Antibody recognition of a helical REM-1 domain

The REM-1 domain of a protein kinase C-like protein from Cochliobolus heterostrophus posed a problem of mixed chemistry. Its helices displayed acidic and basic side chains among a few leucines, so an antibody Fv had to accommodate both charges while displacing water from a largely polar surface.

Target: KYDTPHLGPRIQLMLTQLEFKLSVEKQYKDGIEKMVRLYQMEGDRKSKQDAEAKRIESNQKIQLLKHSLKRYEDLHVD

Starting Fv: VH: QVQLVQSGAEVKKPGASVKVSCKGSGYNFTSSEIHWVRQAPGQRLEWIGEIDLLIRKIKYNQKFKGRVTLTVDISASTAYMELSSLRSEDTAVYYCARESWTGGLDIWGQGTLVTVSS VL: DVVMTQSPLSLPVTPGEPASISCRSSQSLYEPGTPDQFNWYLQKPGQSPQLLIYGISNRASGVPDRFSGSGSGTDFTLKISRVEAEDVGVYYCMQSLHLPHTFGQGTKVEIK

Folding the sequences together gives this model.
Amino acid sequence: KYDTPHLGPRIQLMLTQLEFKLSVEKQYKDGIEKMVRLYQMEGDRKSKQDAEAKRIESNQKIQLLKHSLKRYEDLHVD
Amino acid sequence: QVQLVQSGAEVKKPGASVKVSCKGSGYNFTSSEIHWVRQAPGQRLEWIGEIDLLIRKIKYNQKFKGRVTLTVDISASTAYMELSSLRSEDTAVYYCARESWTGGLDIWGQGTLVTVSS
Amino acid sequence: DVVMTQSPLSLPVTPGEPASISCRSSQSLYEPGTPDQFNWYLQKPGQSPQLLIYGISNRASGVPDRFSGSGSGTDFTLKISRVEAEDVGVYYCMQSLHLPHTFGQGTKVEIK
């Protein structure tokens, strides 16, 4: 492996950006899970179903972000 | 090298508390989830709790009913588990482990034996 | 709590022969749109557990291809196509979908 001085900082910047996006999405998912529980308690089946769909979409985004983080992290390792 | 290094063995009396440290190195400590797992002699692994360092969210196994506290010192890249009101059945090896991006606990500390005896 | 039940609990094996370990959960571990939250660990004598399989069937880094995982819902299997001496230890399944996360009792694999 050869050292590429400008590549390291670019990879680190991307890792930082992906980690931020992941933290935002995880917090969003936490909110969705709370709404699912609330709608369950209220017996609001339609709103619960809609919130569960959003939870699925959020999980998918989280997995894509994690996959990207893994990929960039592997490039960063010597 | 990515690793988790734990504090040394502890001997405690019933009713005391113990605080086990877990220092991470070789990776971005704040971007991971740290789990705590124990293993009493001859018993299965038992999950104690986890801390998501990215969003500072903690989850606990309710079995421990507020006896366990998970904390972190980010500047020292060190996670801590404190277990209070110790009982003889808390005698176990306590592990910290990191959750990988892809899932699963891919890096484990070496374990900390906590012995509780009168 | 989700109970994880392994079978067998003791598995003496002859080197070069296949081995199979079963793990059953008391609740389904399937959730649409969520990564599979089922893993296998190996604890070799005197060592910390090490990740073997994550997400039911994916080998962790450095794990030989003689190890394979399969299953769905409540029934999961770990297979070793040709057991080697270095494979001895206690194998644990783990679920991390439901709180608290739980492990199976362990399956002790040893050379006979």

All structures and binding outcomes here were computational predictions, not measurements. Numbering runs sequentially along each chain, and residues without a heavy-chain or light-chain label belong to the target. Each design was made from, and compared with, the best so far, called the reference.

1. Heavy-chain aspartate 52 was changed to tyrosine and tryptophan 101 to leucine. The aspartate had formed a salt bridge with Lys26; the tryptophan had covered Leu22, Leu69 and Lys70 and hydrogen-bonded to Glu73. The modelled interaction became far weaker. No reliable pose emerged, and neither replacement could be blamed alone.

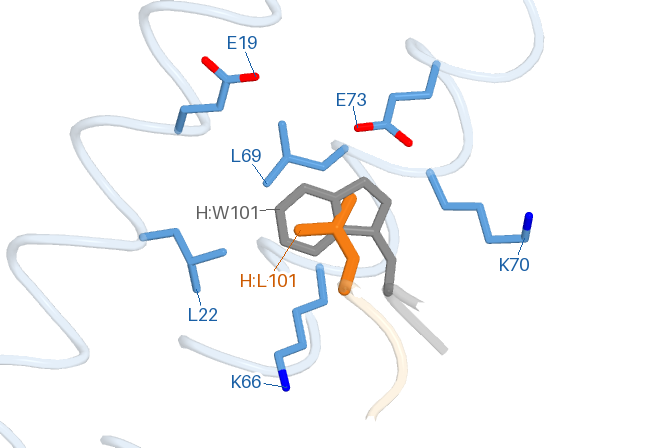
Heavy-chain tryptophan 101 (old, gray) to leucine (new, orange), with target Leu22, Leu69, Lys70 and Glu73 in blue. These views use one predicted model apiece and draw its polar contacts as dashes; a bond that most other predictions lack is treated as absent in the text.

2. Heavy-chain glutamate 33, also paired with Lys26, was shortened to aspartate. Predicted stability was essentially unchanged. The salt bridge survived, suggesting that either acid could reach.

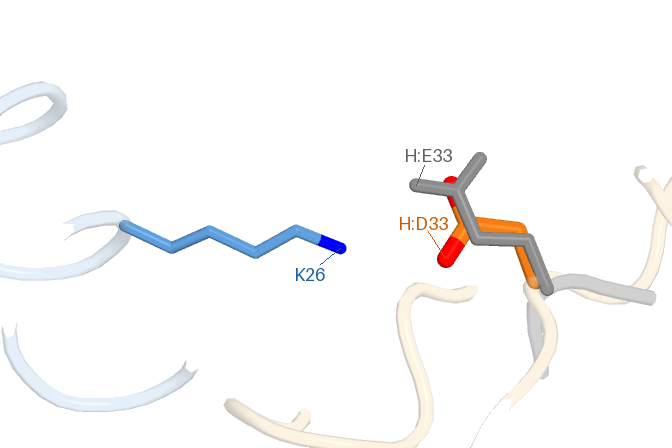
Heavy-chain glutamate 33 to aspartate, beside Lys26.

3. Heavy-chain glutamate 33 went to aspartate, leucine 54 to serine and isoleucine 55 to glutamate, with light-chain proline 35 to histidine. The heavy-chain residues had touched Leu22, Ser23, Lys26 and Gln27, and the proline Gln63. The modelled interaction stayed about level. The pose shifted and both Lys26 salt bridges disappeared, perhaps offset by a new one between heavy-chain Arg98 and Glu73.

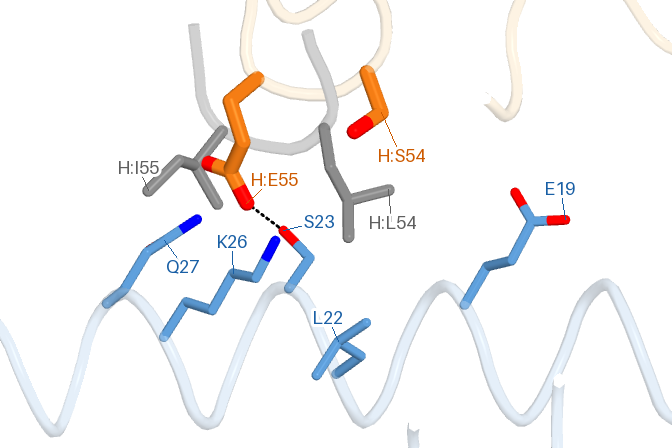
Heavy-chain leucine 54 to serine and isoleucine 55 to glutamate, near Leu22, Ser23 and Lys26.

4. Heavy-chain isoleucine 55, which lay against Ser23, Lys26 and Gln27, went to alanine, and light-chain glycine 33, which grazed Ile56, to glutamine. Predicted binding was similar. Alanine retained only Lys26, while glutamine rested against Ile56, possibly compensating.

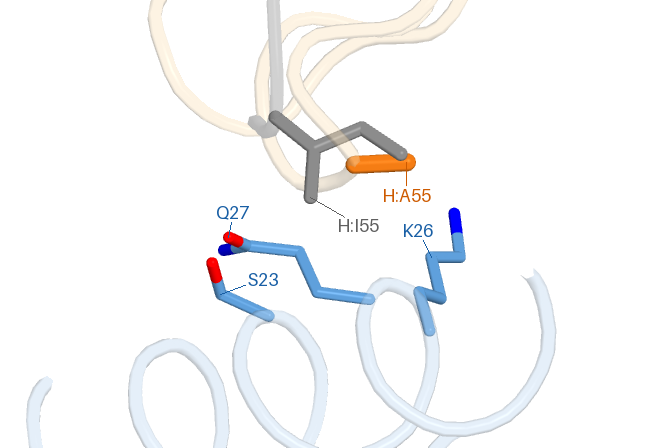
Heavy-chain isoleucine 55 to alanine, with Ser23, Lys26 and Gln27.

5. The same heavy-chain isoleucine 55 was changed to serine alone. This was predicted to destabilize the complex. Serine made no lasting contact, suggesting that a small hydroxyl group was a poor substitute for nonpolar packing.

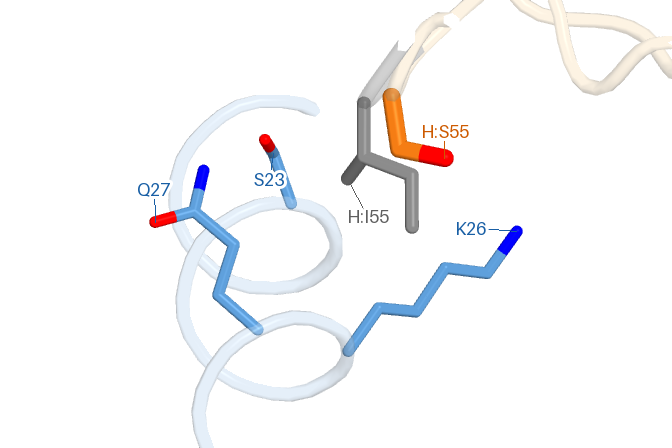
Heavy-chain isoleucine 55 to serine, with Ser23, Lys26 and Gln27.

6. Heavy-chain tryptophan 101 went to proline and glycine 104 to alanine. Only the tryptophan had steadily engaged the target, around Leu69. The modelled interaction held level. Proline met Lys66, His67 and Lys70, while heavy-chain Asn28 and Ser31 took up Glu73 and Leu69, perhaps making up for the missing indole.

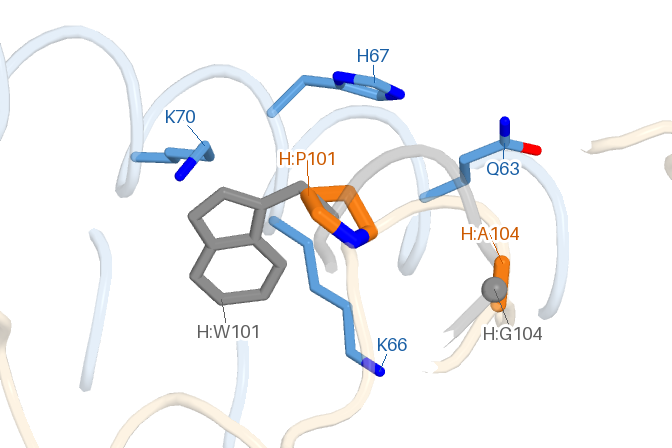
Heavy-chain tryptophan 101 to proline and glycine 104 to alanine near Lys66, His67 and Lys70, with the old binder overlaid on the new pose.

7. Heavy-chain asparagine 28, hydrogen-bonded to Glu19, was changed to arginine. The modelled interaction grew stronger, and this design became the reference. Arginine formed a salt bridge with Glu19, lay against Leu15 and hydrogen-bonded to Gln12 and Thr16. Both charge and reach probably helped.

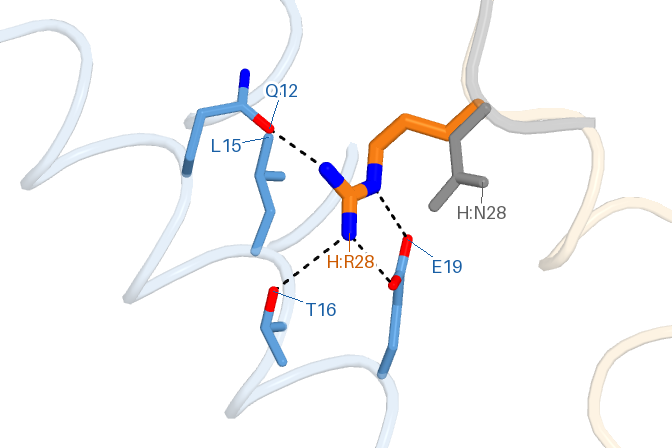
Heavy-chain asparagine 28 to arginine, with Gln12, Leu15, Thr16 and Glu19.

8. Heavy-chain serine 31, hydrogen-bonded to Glu19, went to arginine, and heavy-chain leucine 53, without a steady partner, to proline. The pair was predicted to destabilize the complex. In a shifted pose, the new arginine bridged Glu19 and Glu73, but heavy-chain Arg28 lost its Glu19 salt bridge and its hold on Gln12 and Leu15, a possibly costly exchange.

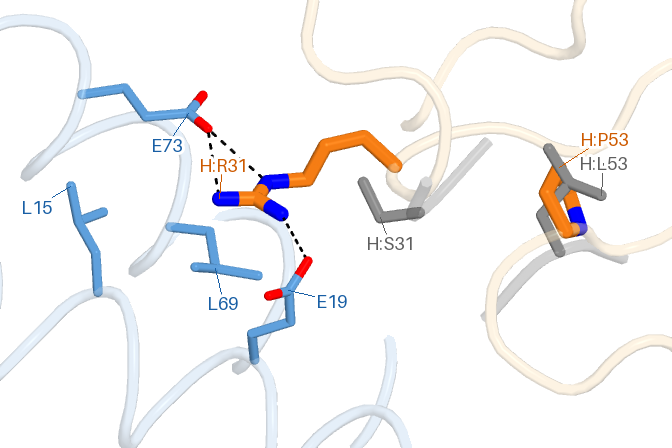
Heavy-chain serine 31 to arginine and leucine 53 to proline near Glu19 and Glu73, with the old binder overlaid on the new pose.

9. Heavy-chain serine 31, the Glu19 partner, was changed to arginine alone. The modelled interaction again weakened. Salt bridges formed to Glu19 and Glu73, yet heavy-chain Arg28 left Gln12 and Leu15. The two arginines may have competed for one patch.

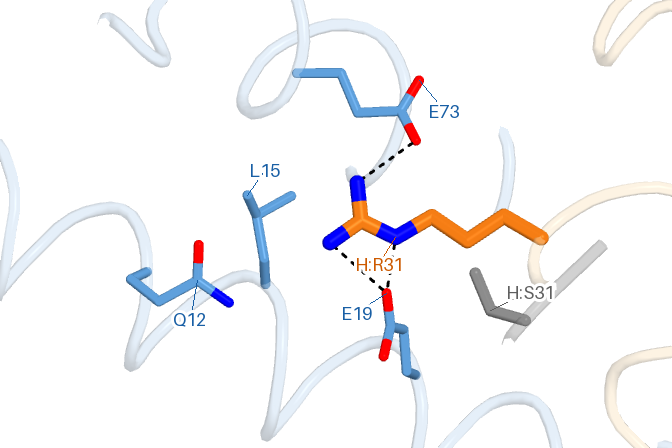
Heavy-chain serine 31 to arginine, with Leu15, Glu19 and Glu73.

10. Heavy-chain serine 31 went to arginine and tryptophan 101 to leucine, with light-chain glutamate 31 to arginine and proline 35 to aspartate. The old residues had met Glu19, the Leu69 patch, Arg55 (faintly) and Gln63, respectively. The combination was predicted to stabilize the complex slightly, and all four were carried forward. Heavy-chain Arg31 bridged Glu19 and Glu73, and the leucine covered Lys66, Leu69 and Lys70. Light-chain Arg31 paired with target Glu33 and Glu52 despite nearby Arg55, while the aspartate hydrogen-bonded to Gln63. The light-chain contacts may have offset the cost seen in design 9, although no replacement could be credited alone.

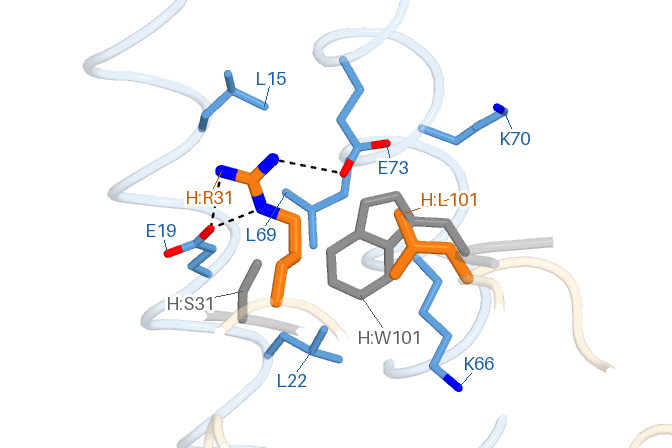
Heavy-chain tryptophan 101 to leucine and serine 31 to arginine, with Glu19, Leu69 and Glu73.

11. Heavy-chain glutamate 33 went to aspartate and arginine 56 to glycine, while light-chain arginine 31 reverted to glutamate and aspartate 35 to proline. Heavy-chain Arg56 had lacked a steady partner; the others had engaged target Lys26, Glu33, Glu52 and Gln63. Predicted stability hardly moved. The restored glutamate paired with Arg55, suggesting that this mixed patch could accept either charge.

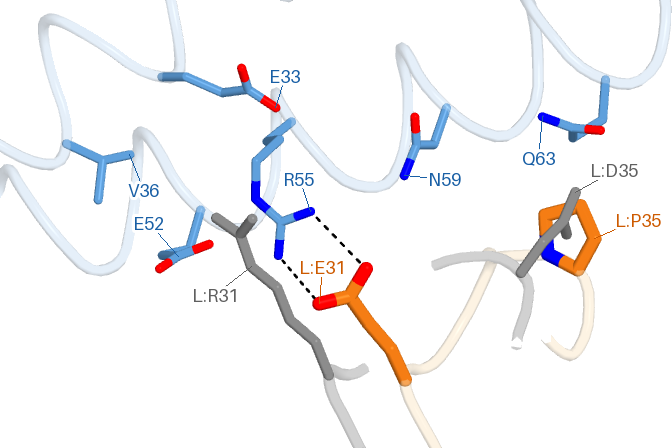
Light-chain arginine 31 to glutamate and aspartate 35 to proline, with target Glu33, Glu52, Arg55 and Gln63.

12. Heavy-chain arginine 28 went to tyrosine, arginine 31 to histidine and leucine 101 to aspartate, with light-chain arginine 31 to glutamine. All three arginines had formed salt bridges, and the leucine had covered Leu69. The modelled interaction became slightly weaker. Hydrogen bonds from tyrosine to His76 and from histidine to Glu19 and Glu73 perhaps softened the loss of those ion pairs.

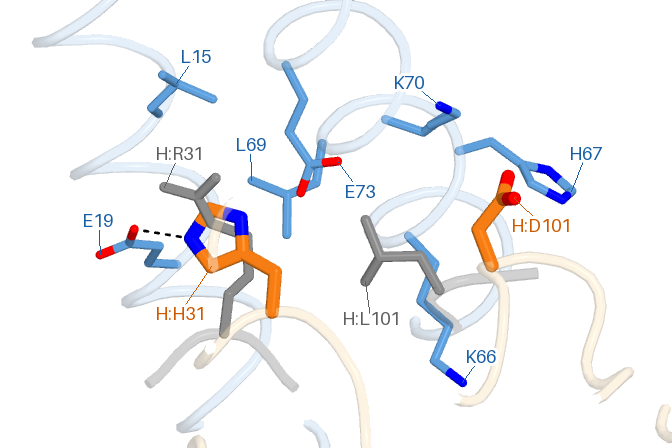
Heavy-chain arginine 31 to histidine and leucine 101 to aspartate, with Glu19, Lys66, Lys70 and Glu73.

13. Heavy-chain serine 32, which had no lasting target contact, was changed to histidine. Predicted stability rose slightly, making this the reference. Histidine only brushed Glu73, so the contacts did not explain the gain.

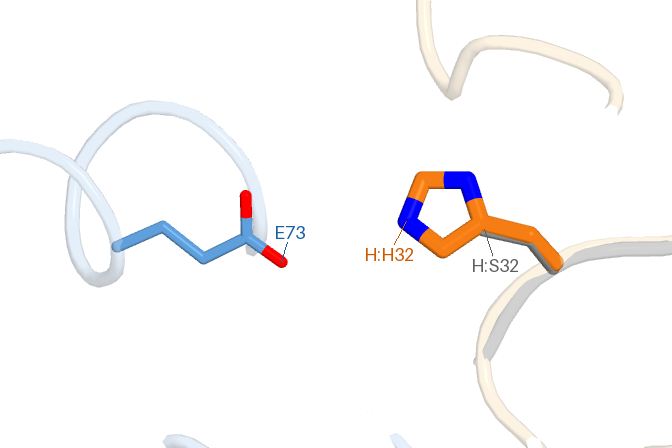
Heavy-chain serine 32 to histidine, near Glu73.

14. Heavy-chain arginine 31 went to serine and lysine 57 to asparagine, with light-chain threonine 34 to asparagine and aspartate 35 to glutamate. The arginine had paired with Glu19 and Glu73, the lysine with Asp30, and the light-chain residues had met Arg55 and Gln63. Modelled binding was comparable. Those salt bridges vanished, but serine hydrogen-bonded to Glu19 and, through its backbone, Tyr2, possibly compensating.

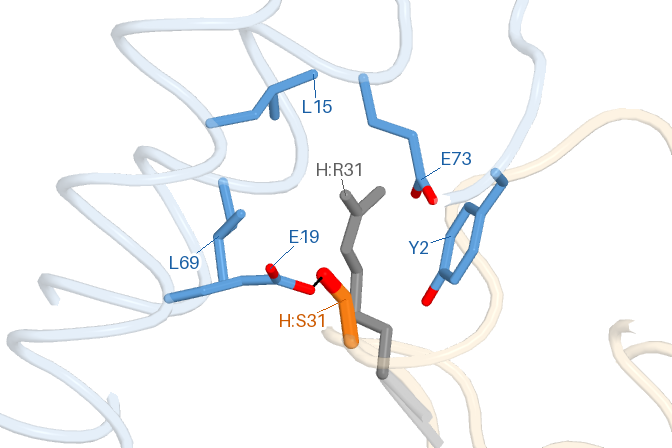
Heavy-chain arginine 31 to serine, with Tyr2, Glu19 and Glu73.

15. Heavy-chain leucine 101, lying on Leu69 and Lys70, went to isoleucine. Light-chain arginine 31 went to lysine, threonine 34 to glutamate and aspartate 35 to tyrosine; these had engaged target Glu33, Glu52, Arg55 and Gln63. No clear change in stability was predicted. Isoleucine kept Leu69, and the glutamate's salt bridges to Lys29 and Arg55 may have balanced those lost with the arginine.

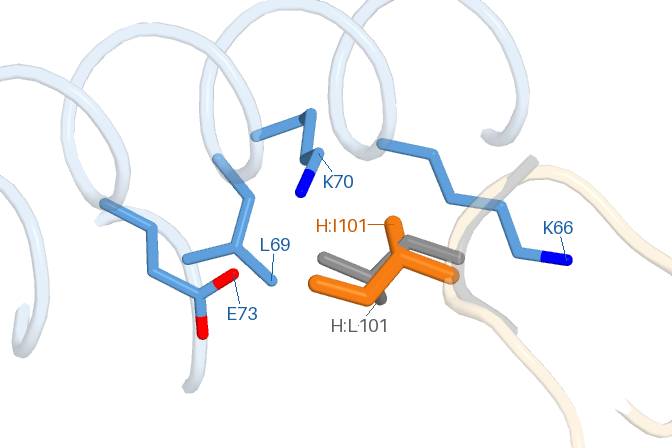
Heavy-chain leucine 101 to isoleucine, with Lys66, Leu69 and Lys70.

16. Heavy-chain leucine 101 was changed to tyrosine and light-chain aspartate 35 to glutamate. The former had touched Leu69 and Lys70, the latter Gln63. The modelled interaction became slightly stronger, and both replacements entered the reference. Tyrosine spanned Lys66, Leu69 and Lys70 and hydrogen-bonded to Glu73, much as tryptophan had, while glutamate hydrogen-bonded to Asn59 and Gln63. Added reach at either position could have been responsible.

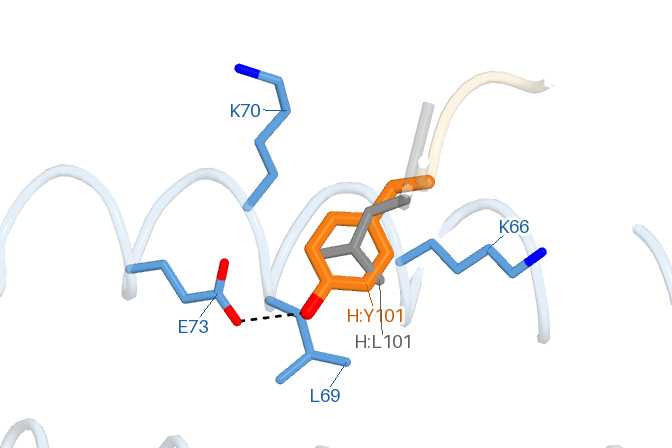
Heavy-chain leucine 101 to tyrosine, with Lys66, Leu69, Lys70 and Glu73.

17. Heavy-chain arginine 31, bridging Glu19 and Glu73, went to isoleucine, and heavy-chain tyrosine 101, covering the Leu69 patch, to proline. Together they were predicted to destabilize the complex. Isoleucine lay against Glu19 and Leu69, but proline merely grazed Gln63 and Lys66. Since proline had been tolerated in design 6, losing both links to Glu73 may have mattered.

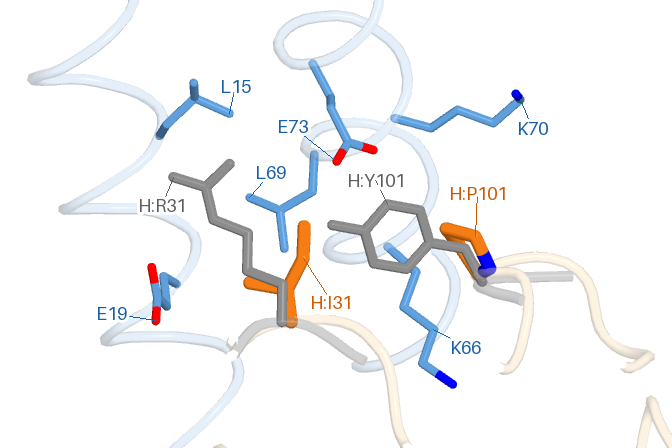
Heavy-chain arginine 31 to isoleucine and tyrosine 101 to proline, with Glu19, Leu69 and Glu73.

18. Light-chain glutamate 35, hydrogen-bonded to Asn59 and Gln63, was shortened to aspartate. Predicted stability stayed about the same. Only Gln63 remained engaged, suggesting that the Asn59 bond was dispensable and that tyrosine had supplied most of the gain in design 16.

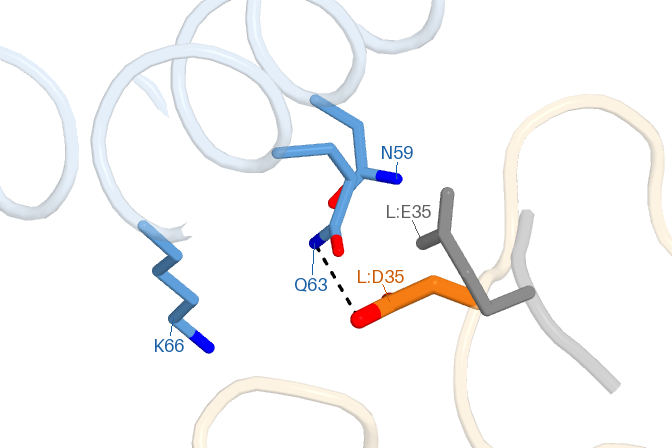
Light-chain glutamate 35 to aspartate, with Asn59 and Gln63.

19. Heavy-chain arginine 31 went to serine and light-chain arginine 31 to lysine; each had bridged two target glutamates. The modelled interaction was little altered. Serine hydrogen-bonded to Glu19, and heavy-chain Arg28 regained Leu15, Thr16 and its Glu19 salt bridge, suggesting overlapping roles for the two heavy-chain arginines.

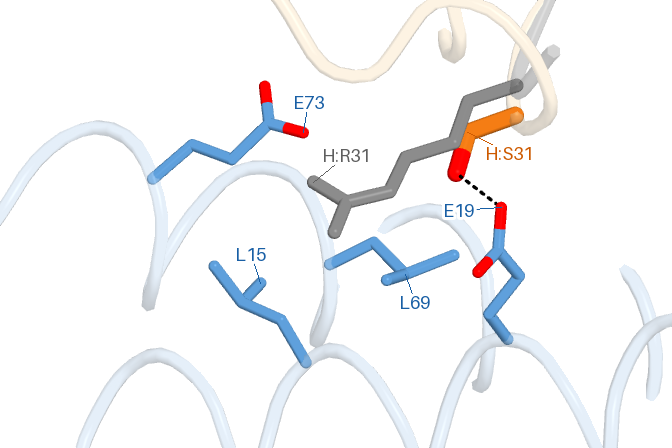
Heavy-chain arginine 31 to serine, with Leu15, Glu19 and Glu73.

Design 16 was the best overall, with a modelled interaction far stronger than at the start. It carried heavy-chain Arg28, Arg31, His32 and Tyr101, and light-chain Arg31 and Glu35.

Final Fv: VH: QVQLVQSGAEVKKPGASVKVSCKGSGYRFTRHEIHWVRQAPGQRLEWIGEIDLLIRKIKYNQKFKGRVTLTVDISASTAYMELSSLRSEDTAVYYCARESYTGGLDIWGQGTLVTVSS VL: DVVMTQSPLSLPVTPGEPASISCRSSQSLYRPGTEDQFNWYLQKPGQSPQLLIYGISNRASGVPDRFSGSGSGTDFTLKISRVEAEDVGVYYCMQSLHLPHTFGQGTKVEIK

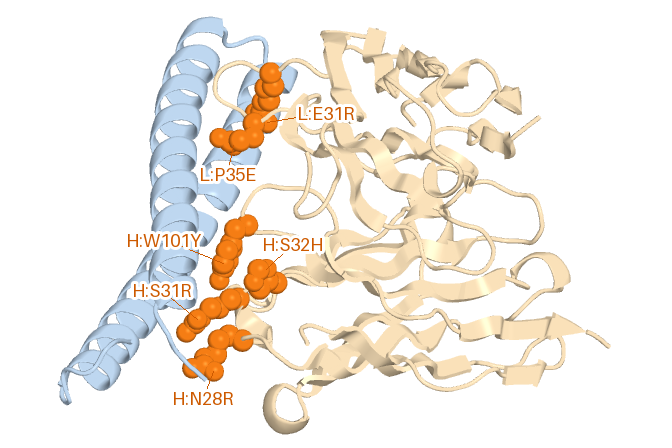
The final complex, with the target pale blue, the binder pale orange and the replaced side chains as orange spheres.

The predictions favored charges matched locally around a modest nonpolar contact. Heavy-chain Glu33 and Asp52 held Lys26, heavy-chain Lys57 met Asp30, and heavy-chain Leu54 and Ile55 supplied packing alongside. Glu19 suited an arginine at heavy-chain position 28, although a second at 31 could take over the salt bridge without reliably adding strength. At heavy-chain position 101, the predictions leaned toward an aromatic ring able to cover Leu69 and donate a hydrogen bond to Glu73, and at heavy-chain position 32 slightly toward histidine. Light-chain positions 31 to 35 engaged the surface around Arg55, Asn59 and Gln63 and tolerated varied chemistry.

The predictions disfavored serine at heavy-chain position 55, tyrosine at heavy-chain 52 combined with leucine at 101, and the joint loss of polar groups at heavy-chain 31 and 101. They also cautioned against adding a salt bridge at the expense of a neighbor's contacts.